Interviewer: The target is a DUF3052 domain-containing protein: MSSTAGGGSTQTHGDQQEAATPTGGPAERMGLTRGMVVQELGWDQDTDDALRVAIEDAIDADMVDGDHGNVVDAVVLWWREDDGDLVDGLVDALTDLVGGGSIWLLTPKVGRPQSVDAADIAEAAPIAGLAQTTTATVSKDWAATRLVAPKPPA

The starting design is a 70-residue minibinder: PPYDPNDPAFLVAMRRRYWEAGRILRRRGPEAAAEALERHYEAMRERFGEGLTFEAFLRFLLALYRRYRQ

Here is the predicted structure of the unmutated complex.
Amino acid sequence: MSSTAGGGSTQTHGDQQEAATPTGGPAERMGLTRGMVVQELGWDQDTDDALRVAIEDAIDADMVDGDHGNVVDAVVLWWREDDGDLVDGLVDALTDLVGGGSIWLLTPKVGRPQSVDAADIAEAAPIAGLAQTTTATVSKDWAATRLVAPKPPA
Amino acid sequence: PPYDPNDPAFLVAMRRRYWEAGRILRRRGPEAAAEALERHYEAMRERFGEGLTFEAFLRFLLALYRRYRQ
């Protein structure tokens, strides 16, 4: 039987680098906590399974896949240079995301195949209507950039 | 229950399947992509209903390819 991780279902079972002074696990550094519904998009065999497990442990649930069909609190988007136009991917990732929620864009680090330049992220985010706020050190091979969806004014 | 090709949920799901299939094709070649498309079709039929034929599924993917050509 296939318990397949392609859409988030690992049971479920990281880092701030730099002098090894972690301030919590990698999911905590991404602001992902118990009770959140987190959607995973762009999973493939090259993703960081340890990070996926850490996220699911922290939220105490499996991440939902692209077929979830309901509002999510955050999106984890795995995106490689050859996955297509980043603006299109970010606009798609906004589809189910709550206003004010975050997309954590995971891209292969510089020096890895299919890396995505930070300048391209900085250029694409505002075109997709997102604000780039911060990065986090959560994976050996994947850079993590936080992009925030706007909230309509009350 | 018949599927509705204008359902926004269907359109989003097809777009995401299009991206996944394109990635598989580029990285693993056409035979792996064909196998993935069969699995994608079965998942879409289970979710959106038996009215979705494989031919209609493939036509939708072709329309997306023409729109998004990379």

Where do they meet?

Designer: Mostly along the binder's first helix, whose arginines pair with target D44, D46, D67, D82, D83 and D92. Binder V12 and W19 add packing, and R47 reaches target D67 from the second helix. All structures and binding effects here come from computation, not measurement.

Interviewer: Is binding lower or higher after R27->Q in the binder?

Designer: Lower, by prediction. R27 forms salt bridges with target D46 and D82, despite lying against the positive target R80. Neutral glutamine cannot form such bridges, a plausible cause, though the mutant's placement is uncertain.

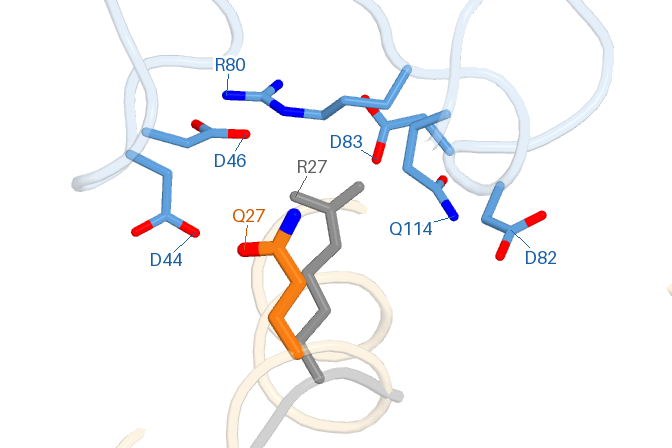
R27->Q, with the old side chain gray, the new one orange, and target residues including D46, R80 and D82 blue. Throughout, dashed lines are the polar contacts of just the one model drawn; the text goes by what most predictions agree on, which may be fewer bonds.

Interviewer: Predict the consequence of W19->R for target engagement.

Designer: Probably much stronger engagement, and this becomes the running best. Tryptophan rests against target D88 and D92, whereas arginine lies against target W79 and bridges to D92. A positive charge seems to suit this acidic patch. Other contacts adjust: binder V12 gains target D92, and binder R47 bonds to the backbone of target G66. Binder R16 loses its packing on both and its D92 salt bridge.

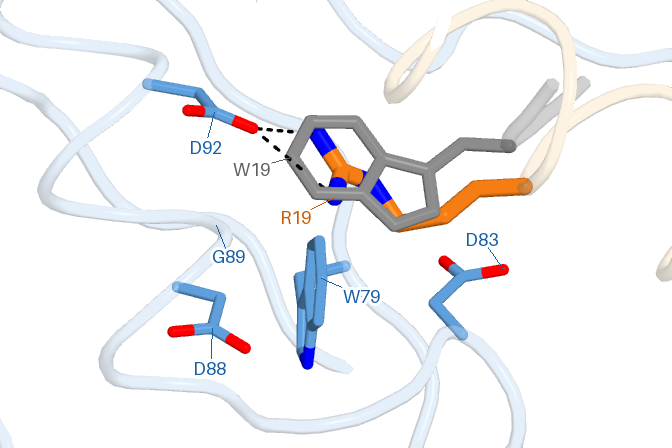
W19->R beside target W79, D88 and D92.

Interviewer: What happens to binding with R27->K?

Designer: Predicted binding decreases sharply. Lysine keeps the charge but holds no lasting contact, losing the bridges to target D46 and D82. Spanning both may take arginine's broad guanidinium group.

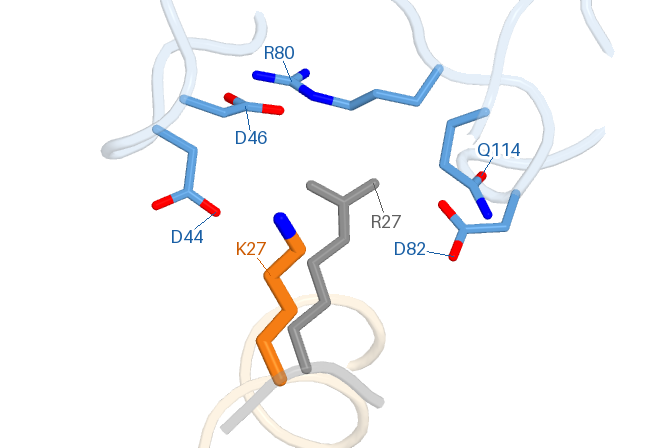
R27->K near target D46, R80 and D82.

Interviewer: Is binding lower or higher after E20->D?

Designer: Higher in the prediction, so it carries forward. The contacts don't explain why: glutamate has no regular partner on the target, and the shorter aspartate sits near target D44, a like charge.

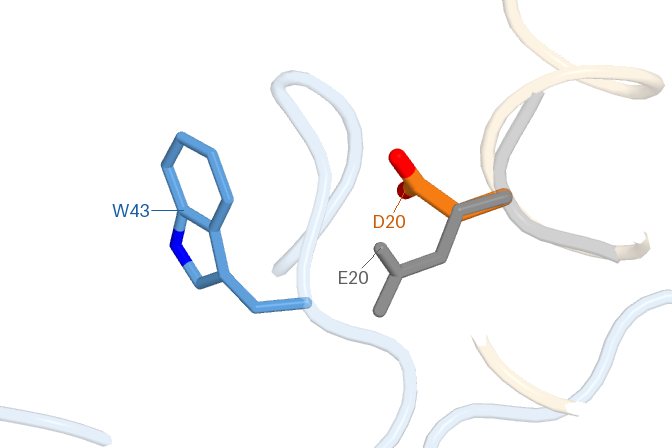
E20->D with target W43.

Interviewer: What do you predict for engagement with R23->Y?

Designer: Probably much weaker engagement. R23 lies against target D44 and R80 and forms salt bridges with D44 and D83. The mutant cannot be placed reliably, but a neutral ring presumably serves those aspartates poorly.

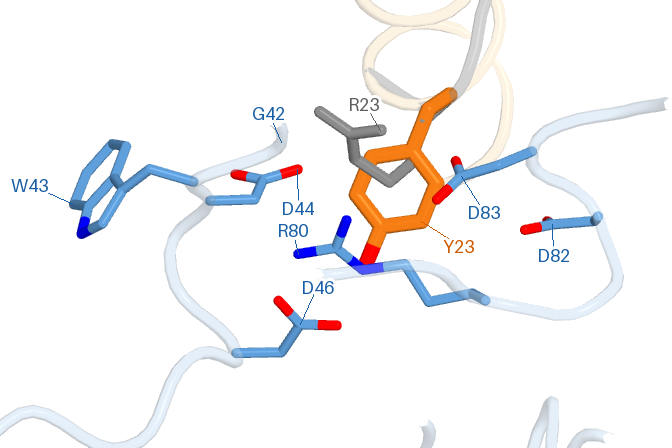
R23->Y laid onto the earlier design's pose, near target D44, R80 and D83.

Interviewer: Suppose I introduce R16->M. What happens?

Designer: Modelled binding decreases greatly. R16 touches target L41 and hydrogen-bonds to the target backbone at G66 and D92. Methionine's side chain cannot donate those bonds, which may be why no dependable arrangement emerges.

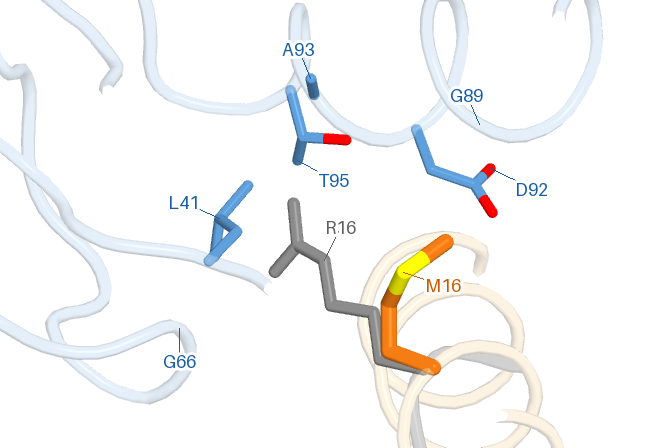
R16->M overlaid on the earlier design's pose, with target L41, G66 and D92.

Interviewer: Does R47->Q leave binding lower or higher?

Designer: Much lower, as computed. Glutamine still touches target D67, but the salt bridge to it and the hydrogen bond to the backbone of target G66 disappear. Contact alone seems insufficient here.

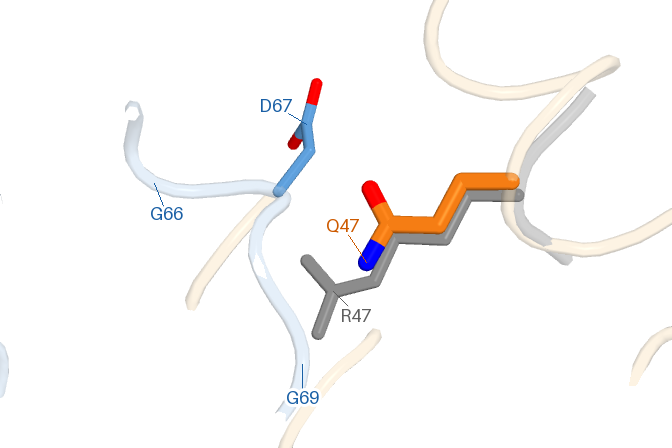
R47->Q beside target G66, D67 and G69.

Interviewer: Predict the effect of R16->F on engagement.

Designer: Probably far weaker engagement. The ring settles against target L77, W79, G89 and D92, and the binder shifts, taking its D20 away from target D44 and its R28 off target Q45. The new packing apparently cannot make up for arginine's bonds to the backbone.

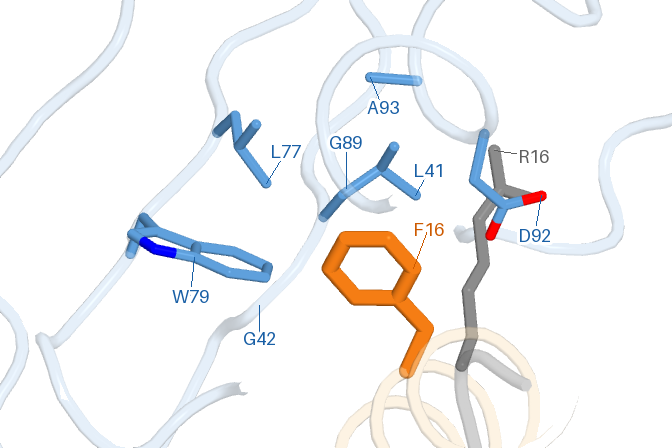
R16->F among target L41, L77, W79, G89 and D92.

Interviewer: What happens if I introduce R17->A?

Designer: Binding is expected to decrease steeply. R17 forms a salt bridge with target D67, while alanine makes no consistent contact. That bridge appears important even though binder R47 pairs with the same aspartate.

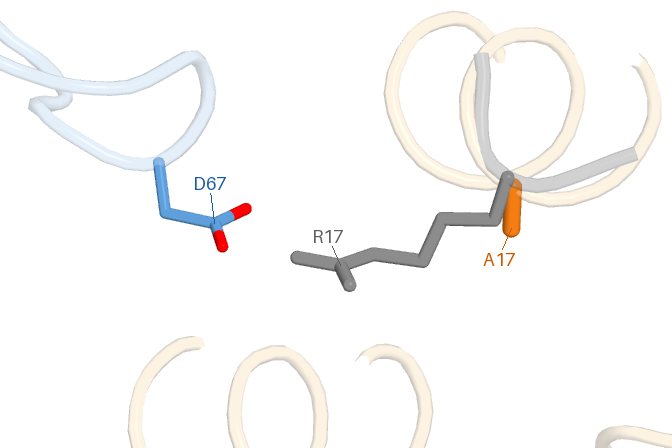
R17->A with target D67.

Interviewer: Is binding lower or higher with R16->Q and R28->K together?

Designer: Predicted binding is lower, and the binder sits differently. Q16 only grazes target residues such as L41, W79 and D92, without arginine's backbone bonds. R28 bridges to target D44 and touches Q45, whereas K28 pairs with target D65. The cost can't be assigned to either replacement alone.

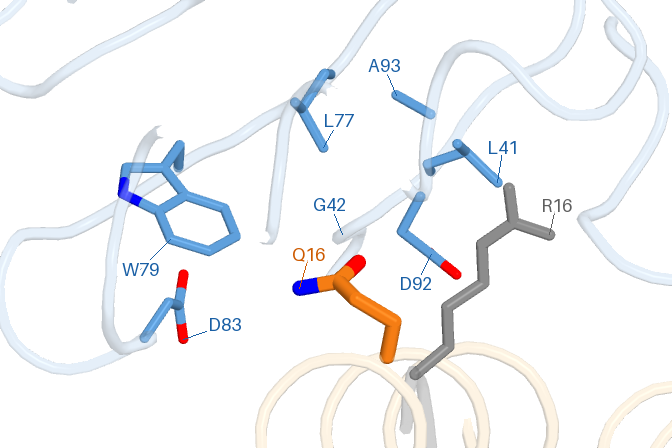
R16->Q near target L41, W79 and D92.

Interviewer: What consequence would R16->K have for engagement?

Designer: Probably much weaker engagement, with no trustworthy placement. Charge alone seems inadequate. Together with methionine, phenylalanine and glutamine, this suggests that bonding to the target backbone at both G66 and D92 needs arginine's reach and multiple hydrogen-bond donors.

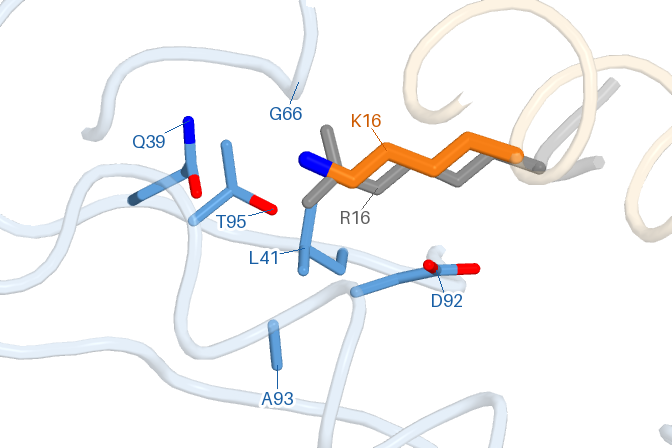
R16->K beside target L41, G66 and D92.

Interviewer: And what does R27->E do to binding?

Designer: It decreases heavily in the prediction. The mutant's position is unresolved, but putting a negative charge where arginine bridges target D46 and D82 likely turns attraction into repulsion.

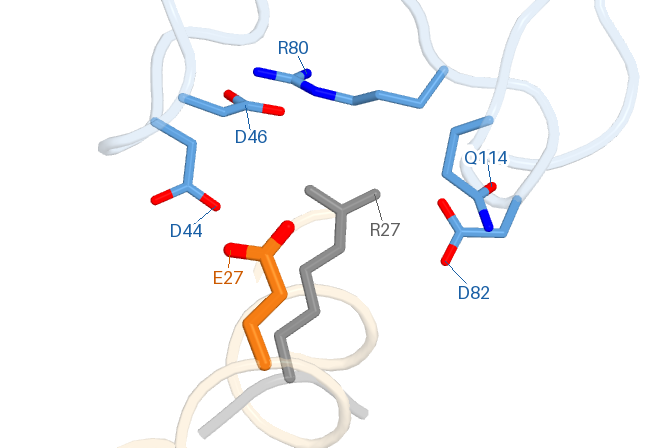
R27->E superimposed on the earlier design's pose, near target D46, R80 and D82.

Interviewer: Is binding lower or higher after A9->L plus A33->L?

Designer: Higher, as modelled, and both join the running best. Neither alanine engages the target steadily. L9, in the first helix, brushes target T95, while L33, in the second, stays out of contact. The like-charge approach of binder D20 to target D44 also disappears. That relief or the added hydrophobic bulk might help, but neither replacement is examined alone.

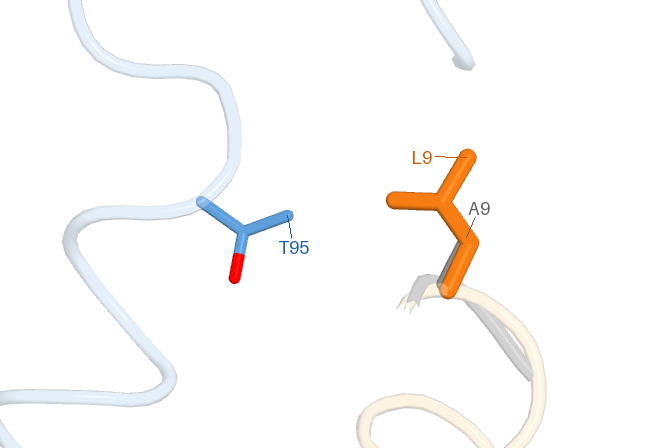
A9->L with target T95.

Interviewer: Predict engagement after L61->M.

Designer: Probably no real change, so leucine stays. This third-helix position has no persistent target contact with either side chain, although binder D20 is again near target D44.

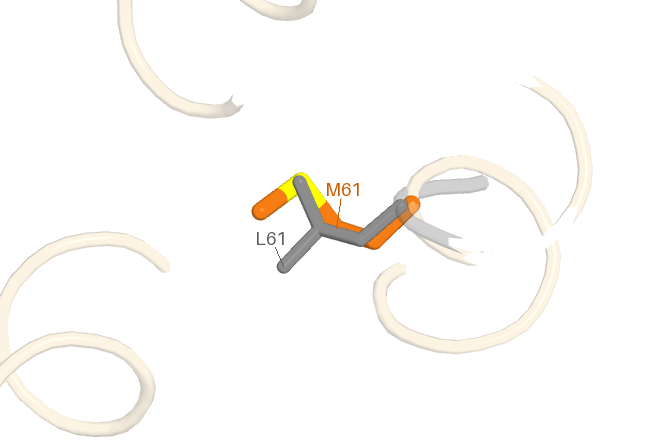
L61->M, with no target residue close enough to draw.

Interviewer: If I introduce P2->D, what happens?

Designer: Predicted binding stays about level, and proline is kept. Neither residue engages the target from this loop near the binder's N-terminus.

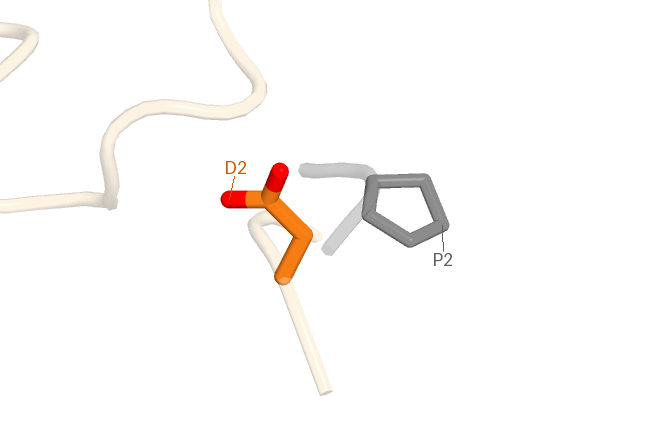
P2->D, with no target residue within drawing range.

Interviewer: Is binding lower or higher after R47->Y?

Designer: Far lower, by prediction. Tyrosine lies against target D67 and G69 but lacks the D67 salt bridge and the bond to the backbone of target G66. As with glutamine, packing seems a poor substitute.

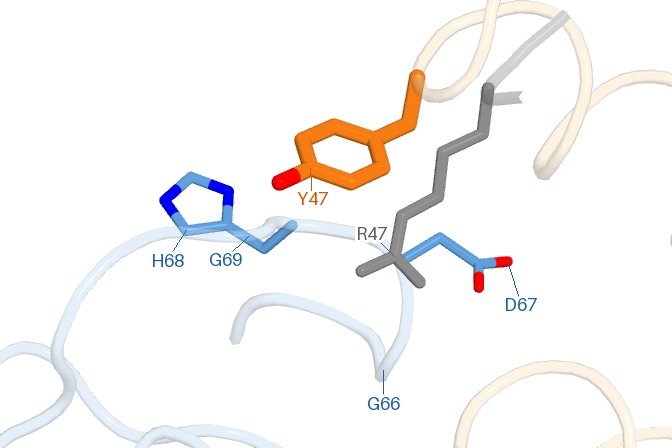
R47->Y beside target G66, D67, H68 and G69.

Interviewer: What do you expect from R19->S combined with R27->L?

Designer: Probably much weaker engagement, and the mutant has no clear docking position. The replacements remove one arginine that meets target W79 and D92 and another that bridges target D46 and D82. Either loss could matter, and their shares are unknown.

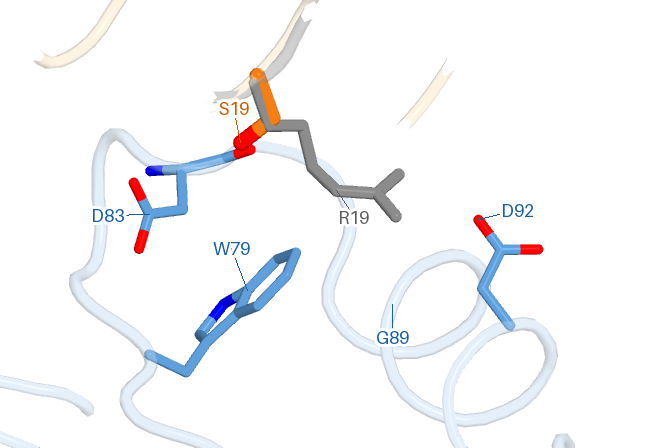
R19->S laid onto the earlier design's pose, near target W79 and D92.

Interviewer: Which design is best overall?

Designer: The one carrying W19->R, E20->D, A9->L and A33->L. It is predicted to bind far better than the start, with a confidently modelled interface.

Its sequence is: PPYDPNDPLFLVAMRRRYRDAGRILRRRGPEALAEALERHYEAMRERFGEGLTFEAFLRFLLALYRRYRQ

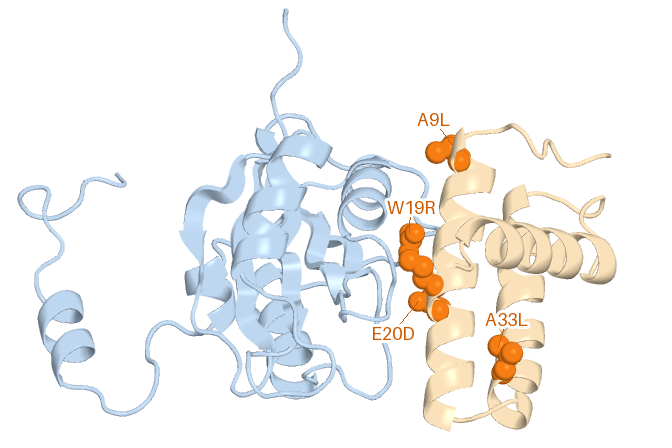
The whole final complex, with the target pale blue, the binder pale orange and the side chains that differ from the start as orange spheres.

Interviewer: So what does this target want from a binder?

Designer: The predictions favor a helix presenting arginines to the target's aspartates. Binder R17 pairs with target D67, R23 with D44 and D83, and R27 with D46 and D82. At binder position 19, arginine is preferred to tryptophan, meeting target W79 and D92. Binder R16 bonds to the target backbone at G66 and D92, while binder R47 combines a G66 backbone bond with a D67 salt bridge. Binder V12, R15, R26 and R28 complete the interface, though no mutant isolates their contributions.

The predictions also favor aspartate at binder position 20 and the leucine pair at 9 and 33, for less clear reasons. They argue against trading the key arginines for neutral, aromatic or acidic side chains, and at positions 16 and 27, even for lysine.